The binder covers a patch of short helices and adjoining loops on a UPF0175 family protein from Cytophagales, where arginines lie among leucine side chains and exposed backbone groups. The binder is an antibody Fv, and its residues are marked heavy or light and numbered sequentially along each chain. All structures and binding effects described here are computed, and however plausible, none has been measured.

Target sequence: MTITIPDELIEQAHLAPNELRTDLAAYLYEHRRLTLGQARRLAGMDLLTFQHELANRDIVIQFGVDDLEKDMKNLKMI

Starting design: VH: QVQLVQSGPEVKKPGTSMKISCKASGFIFSELEIQWVRQARGQRLEWIGWINPHNGNTNYAQKFQERVTITRDMSTSTAYMELSSLRSEDTAVYYCAALGVFDFDLDYWGQGTLVTVSS VL: DIQMTQSPSSLSASVGDRVTITCRASQSVGNDLNWYQQKPGRAPKLLIYAASSLASGVPSRFSGSGSGTDFTLTISSLQPEDFATYYCQQDYSEPSTFGQGTKLEIK

Here is the predicted structure of the unmutated complex.
Amino acid sequence: MTITIPDELIEQAHLAPNELRTDLAAYLYEHRRLTLGQARRLAGMDLLTFQHELANRDIVIQFGVDDLEKDMKNLKMI
Amino acid sequence: QVQLVQSGPEVKKPGTSMKISCKASGFIFSELEIQWVRQARGQRLEWIGWINPHNGNTNYAQKFQERVTITRDMSTSTAYMELSSLRSEDTAVYYCAALGVFDFDLDYWGQGTLVTVSS
Amino acid sequence: DIQMTQSPSSLSASVGDRVTITCRASQSVGNDLNWYQQKPGRAPKLLIYAASSLASGVPSRFSGSGSGTDFTLTISSLQPEDFATYYCQQDYSEPSTFGQGTKLEIK
């Protein structure tokens, strides 16, 4: 399936080149729809660069449900 | 119909360079990540690096950082990997692989290119 | 670098057997774990991505499980075409790294 976004919308939203892909990748990673590796590839970035993008959005690195449950038990919610 | 075709085998002397082409047919080239992997006889696969054809970004394993250059030509849908200062331990089959940027189960490999480095 | 260790390094099995191959990462790789099949003289073929997702065109007798550091590839009923070498790969941290391989031979 392909989603077409008109150039006019991109201009109105003031999106820089590739910014839409980065926003989508970060969103899908945060919502556990992609792994870290899948998301960085969607964004077209190496891992370090993508992790900086996540940090700028206050998105923490996730290791799975078990890792999240362990972090919550330790009362550190990052 | 969909395929990656690599350039043919090479025999090289130590200290020289080699450059392998990887032509992608039947793909939307800008929607791929092209990875390069090598395998010496009887050894595990070893990742070299990748290029995103859309933006030209590359990343290389630190082991190869000073000797490898990965490039692409959008007009021919072809990726290239050049390795310089060849040594005998660089003897291996070199593969390119296309991974989908939007289609995560897309995984296509070239046929491999044997590079032999001997004095 | 993240080291990937497969077990066993080789095994012999008969058609129809259930086969289990394990892969351990030296540190967590989340779910960024792939499994590949490679036959002699041929390029690898993706079987499993994201730890448990079956790649397109791969028979359902193949399955993957695990997360973090411990992963398993299972072949529920071995077929003649399944005799090959199997590799795990982490794509969580760069450089991406592969296991040493598990050679599956006909008994």

At the outset, heavy Glu33 and light Asp91 form salt bridges with target Arg40 and Arg41, respectively. The heavy CDR3 loop lies over target Leu34, Gln38, Arg41 and Leu42, while heavy CDR2 meets the target loop from Gly44 to Asp46. Each mutant is compared with the parent sequence, meaning the best design up to that point.

## Light D91E

When light D91E is put into the binder, predicted affinity rises. Both aspartate and glutamate form a salt bridge with target Arg41, so the extra methylene may simply let the carboxylate reach it with less strain. This mutant becomes the parent sequence.

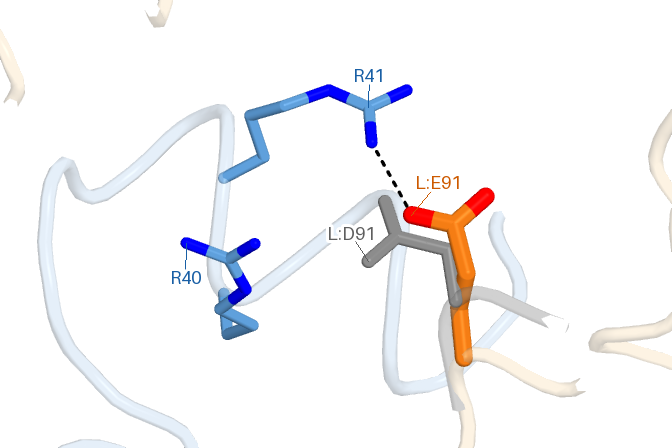
Light D91E beside target Arg40 and Arg41, with the old side chain gray, the new one orange and target residues blue. Dashes in these pictures mark polar contacts in a single prediction; the text counts only contacts that most of the models share.

## Heavy V101I and F104I

The heavy V101I and F104I mutant is predicted to perform far worse than the parent sequence, and is discarded. In the parent, heavy Val101 rests on target Arg41 and Leu42, and heavy Phe104 on target Leu34 and Gln38. The mutant cannot be placed reliably on the target. Since both sites stay hydrophobic, shape may matter at either one.

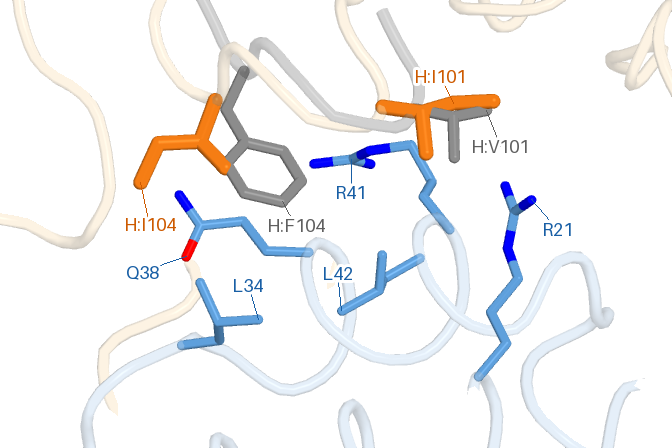
Heavy V101I and F104I with target Arg21, Leu34, Gln38, Arg41 and Leu42.

## Heavy H54D and F104L

With heavy H54D and F104L, binding is expected to increase. Heavy His54 only grazes target Arg21, whereas aspartate forms a salt bridge with it, and heavy Leu104 keeps the packing against target Leu34 and Gln38. Target Arg41 gains a salt bridge to heavy Glu33 but loses its hydrogen bond to the heavy Gly100 backbone. Neither mutation can be credited separately, and both are carried forward.

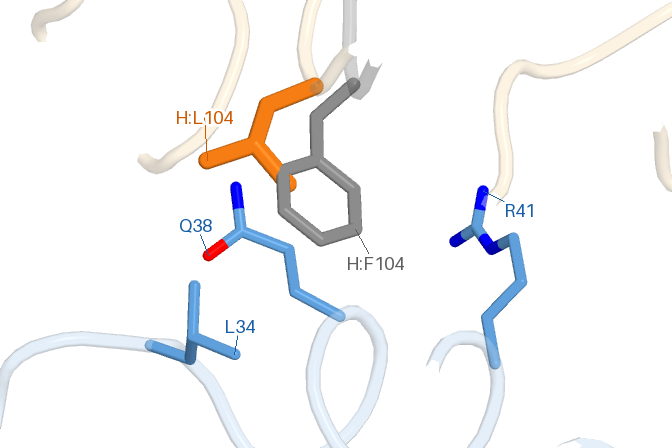
Heavy F104L with target Leu34, Gln38 and Arg41.

## Heavy N52Q and L104F

The mutant carrying heavy N52Q and L104F is modelled to bind more strongly than the parent sequence. Heavy Asn52 scarcely reaches the target, but the longer glutamine hydrogen bonds to the backbone of target Arg41 and lies against Gly44. The restored heavy Phe104 covers the same residues as leucine. Target Arg41 trades its bridge to heavy Glu33 back for the heavy Gly100 bond, and light Glu94 comes near the like charge of target Asp46. Glutamine's reach plausibly helps, although its effect is not isolated. Both mutations are kept.

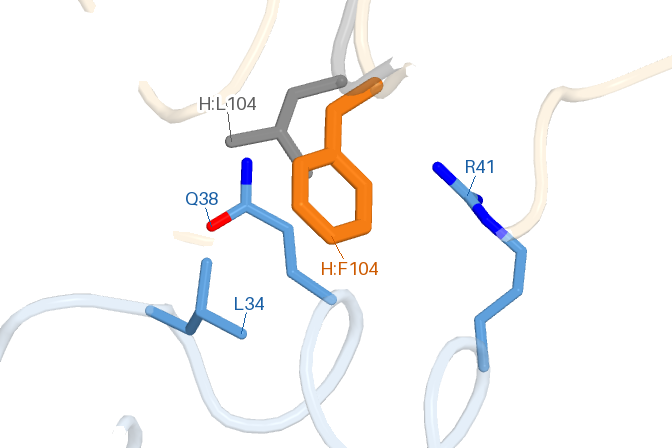
Heavy L104F with target Leu34, Gln38 and Arg41.

## Heavy N57Q and L99D

Introducing heavy N57Q and L99D lowers predicted affinity. Heavy Asp99 stays against target Arg41 and adds a salt bridge, but heavy Gln57 loses the asparagine's hydrogen bond to the target Gly44 backbone. That loss, or the cost of burying a carboxylate, may outweigh the new bridge. The parent sequence stands.

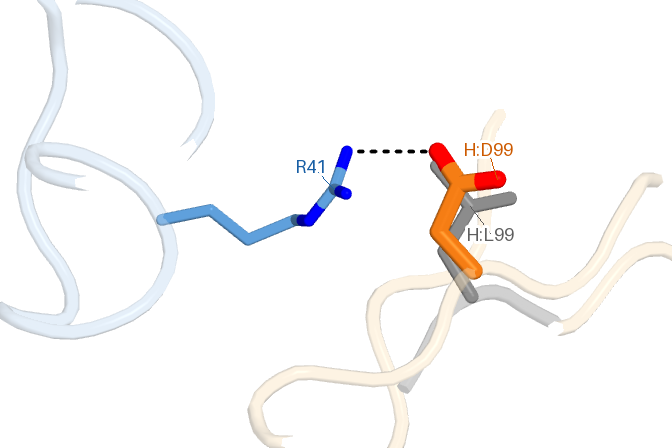
Heavy L99D with target Arg41.

## Heavy G100R and light S93N

Against the target, the heavy G100R and light S93N mutant is computed to perform worse, and is set aside. Heavy Arg100 finds no lasting contact in place of glycine's backbone bond to target Arg41, and heavy Val101 leaves target Leu42. Light residue 93 merely brushes target Leu47 in either form. A bulky cation may be poorly suited to this arginine-rich region.

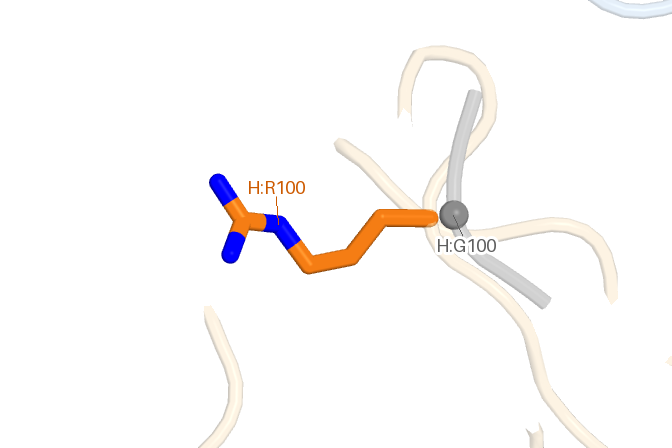
Heavy G100R, with no target residue near enough to be drawn.

## Heavy N59H and light D32S

Once heavy N59H and light D32S are made, binding is expected to decrease sharply. Heavy His59 sits against target Asp46 as asparagine does. Light Ser32, however, gives up the aspartate's hydrogen bonds to target Thr35 and the backbone of Leu36 and Gly37. A carboxylate suits the free amide groups at the start of a helix, so this loss is the likelier cause. Neither mutation is kept.

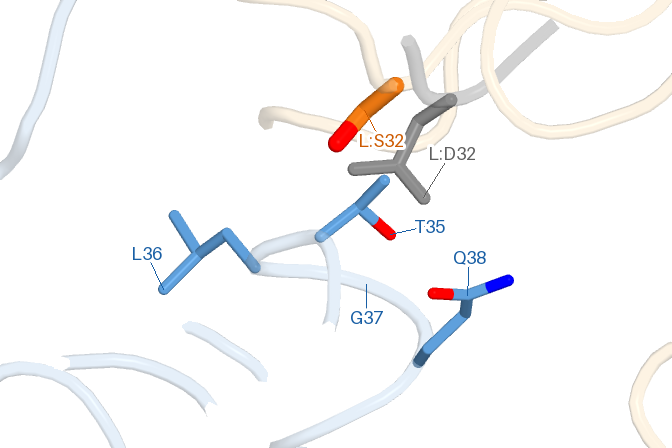
Light D32S with target Thr35, Leu36, Gly37 and Gln38.

## Heavy E33G

The heavy E33G mutant is predicted to bind far less strongly than the parent sequence, and is dropped. Glycine removes the side chain that pairs with target Arg40 and leans on Arg41, and no dependable binding mode emerges. This single mutation suggests that the glutamate is an anchor, although added backbone flexibility may also contribute.

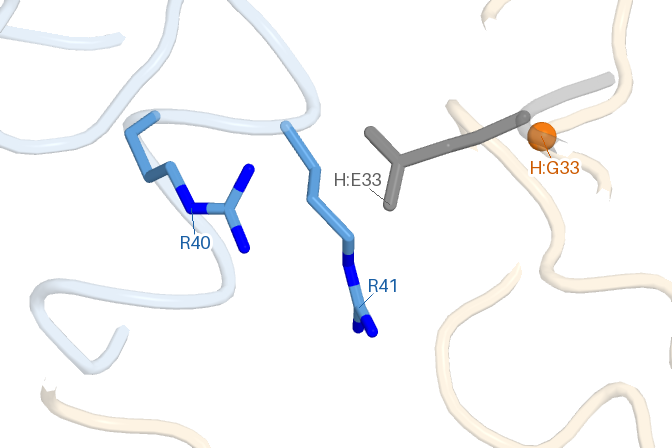
Heavy E33G with target Arg40 and Arg41.

## Heavy F102R and F104Y

When heavy F102R and F104Y enter the binder, computed affinity falls steeply. Heavy Tyr104 preserves the packing against target Leu34 and Gln38, but heavy Arg102 abandons the phenylalanine's contact with target Leu42 and finds no stable partner. The heavy Gly100 bond to target Arg41 also disappears. Exchanging a hydrophobic contact for a positive charge is a likely cause, and the pair is rejected.

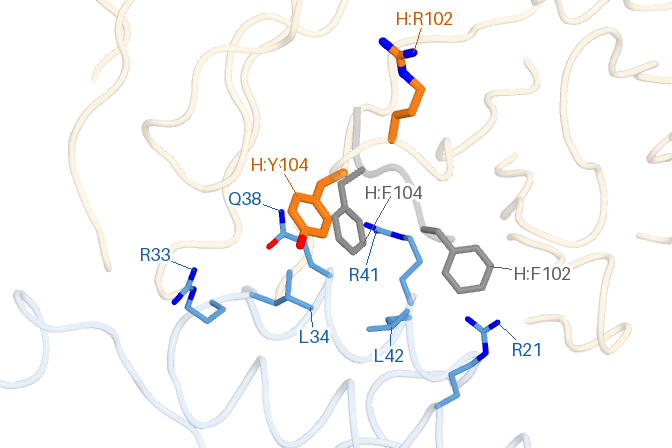
Heavy F104Y and F102R with target Arg21, Arg33, Leu34, Gln38, Arg41 and Leu42.

## Heavy G100D and F104D

The heavy G100D and F104D mutant performs far worse in the predictions, and is not retained. Its placement is too uncertain to assign contacts. Acids might seem attractive near target Arg41, but aspartate could distort the heavy Gly100 backbone that binds it, and is a poor substitute for the heavy Phe104 ring over target Leu34.

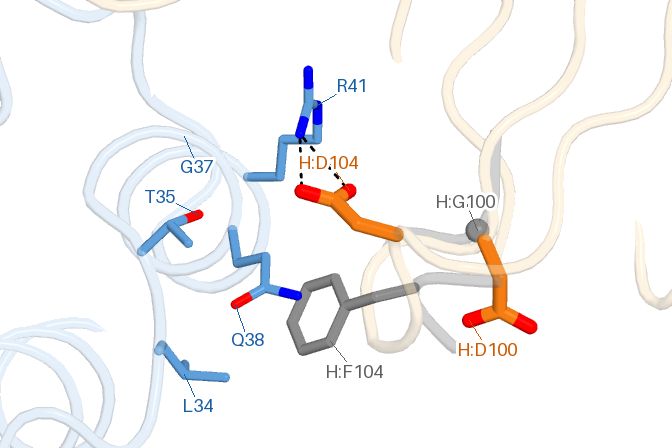
Heavy F104D and G100D with target Leu34, Thr35, Gly37, Gln38 and Arg41.

## Heavy W50Y

With heavy W50Y, binding is expected to decrease greatly. Tryptophan spans target Arg40, Met45 and Asp46, whereas tyrosine touches only Arg40, to which it adds a hydrogen bond. The broad indole surface appears to be worth more than that bond, and tryptophan stays.

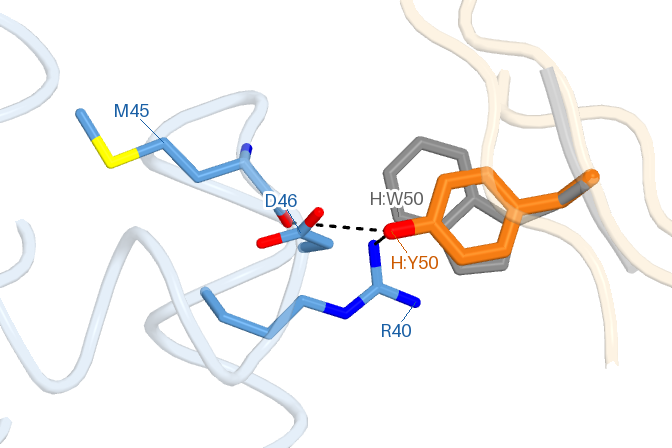
Heavy W50Y with target Arg40, Met45 and Asp46.

## Heavy F102P and light D32R

The mutant combining heavy F102P and light D32R is modelled to bind much more weakly, and is discarded. It has no trustworthy bound arrangement. Proline removes the aromatic ring from target Leu42 and constrains the loop, while arginine reverses the charge facing target Thr35 to Gly37. Either could account for the decline.

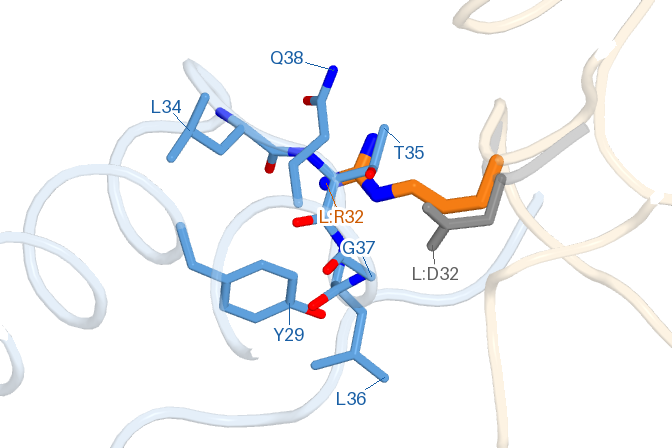
Light D32R, laid onto the parent's pose, with target Tyr29, Leu34, Thr35, Leu36, Gly37 and Gln38.

## Heavy N55S

When heavy N55S is introduced, predicted affinity roughly holds. Serine loses the hydrogen bond to the target Gly44 backbone, and the bridge between heavy Asp54 and target Arg21 also goes. The contacts do not explain the level outcome, which suggests that neither interaction is essential. The parent sequence is unchanged.

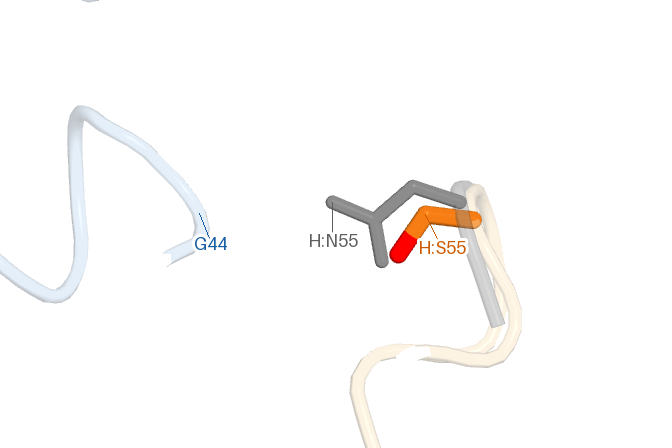
Heavy N55S with target Gly44.

## Heavy G100W and light E91W

The heavy G100W and light E91W mutant is predicted to perform far worse, and is not kept. Target Arg41 loses both its backbone partner at heavy 100 and its salt bridge at light 91, and the tryptophans only skim the target. Heavy Phe104 gains contact with target Arg41, while heavy Val101 leaves target Leu42. Bulk apparently cannot replace these polar interactions.

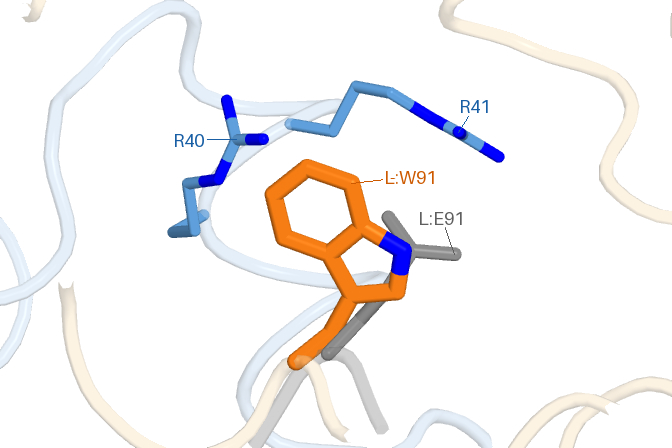
Light E91W with target Arg40 and Arg41.

## Light Y92F and S93T

With light Y92F and S93T, binding is expected to stay about level. Light Phe92 extends the tyrosine's contact with target Leu36 to Ile61 and Phe63, while light Thr93, like serine, hardly meets target Leu47. The wider hydrophobic contact brings no evident benefit, and the parent sequence is retained.

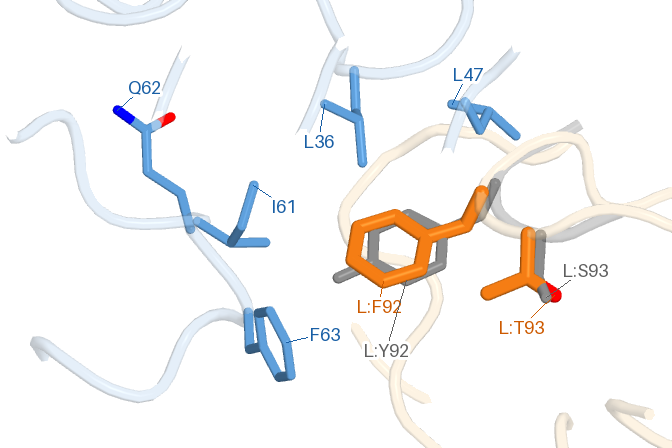
Light Y92F and S93T with target Leu36, Leu47, Ile61, Gln62 and Phe63.

## Heavy Q52S and D54Y

The heavy Q52S and D54Y mutant is computed to bind far less strongly, and is rejected. Its position on the target is unresolved. Serine is probably too short to reach the target Arg41 backbone, and tyrosine replaces the charged partner of target Arg21 with a bulky ring. Their contributions cannot be separated.

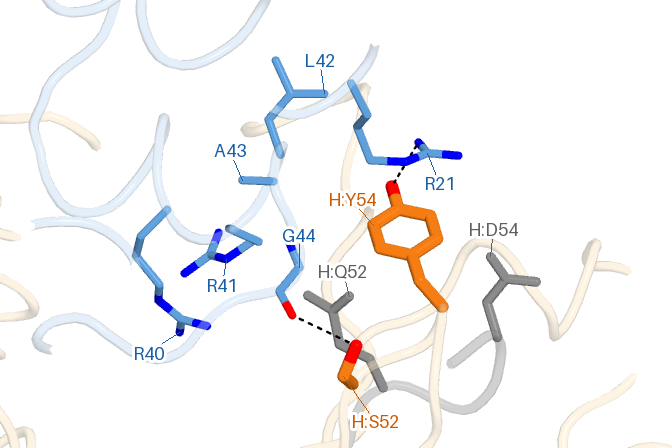
Heavy D54Y and Q52S with target Arg21, Arg40, Arg41, Leu42, Ala43 and Gly44.

## The resulting design

The best design overall carries light D91E, heavy N52Q and heavy H54D. It is predicted to bind far better than the starting design, with moderate confidence in the modelled interface.

Final design: VH: QVQLVQSGPEVKKPGTSMKISCKASGFIFSELEIQWVRQARGQRLEWIGWIQPDNGNTNYAQKFQERVTITRDMSTSTAYMELSSLRSEDTAVYYCAALGVFDFDLDYWGQGTLVTVSS VL: DIQMTQSPSSLSASVGDRVTITCRASQSVGNDLNWYQQKPGRAPKLLIYAASSLASGVPSRFSGSGSGTDFTLTISSLQPEDFATYYCQQEYSEPSTFGQGTKLEIK

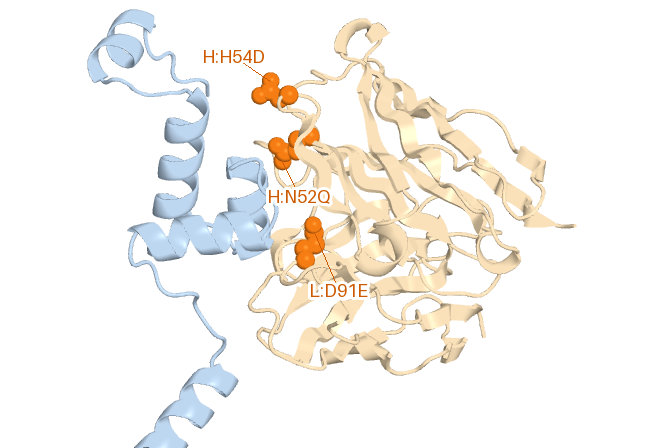
The final complex, with the target pale blue, the binder pale orange and side chains that differ from the start as orange spheres.

The predictions favor acids at specific sites: glutamate at heavy 33 and light 91 for target Arg40 and Arg41, and probably aspartate at light 32 for the target helix beginning at Leu36. They also favor tryptophan at heavy 50, spanning target Arg40, Met45 and Asp46. Paired mutations give less direct support for glutamine at heavy 52, aspartate at heavy 54, asparagine at heavy 57 and glycine at heavy 100, and for hydrophobic heavy Val101, Phe102 and Phe104 over the target leucines. Heavy 55, light 92 and light 93 appear to tolerate conservative changes.

The predictions argue against removing the central acids, shrinking heavy Trp50, or adding charge or bulk to heavy CDR3. Even beside the target's arginines, an extra acid is not reliably helpful when it displaces a hydrophobic side chain.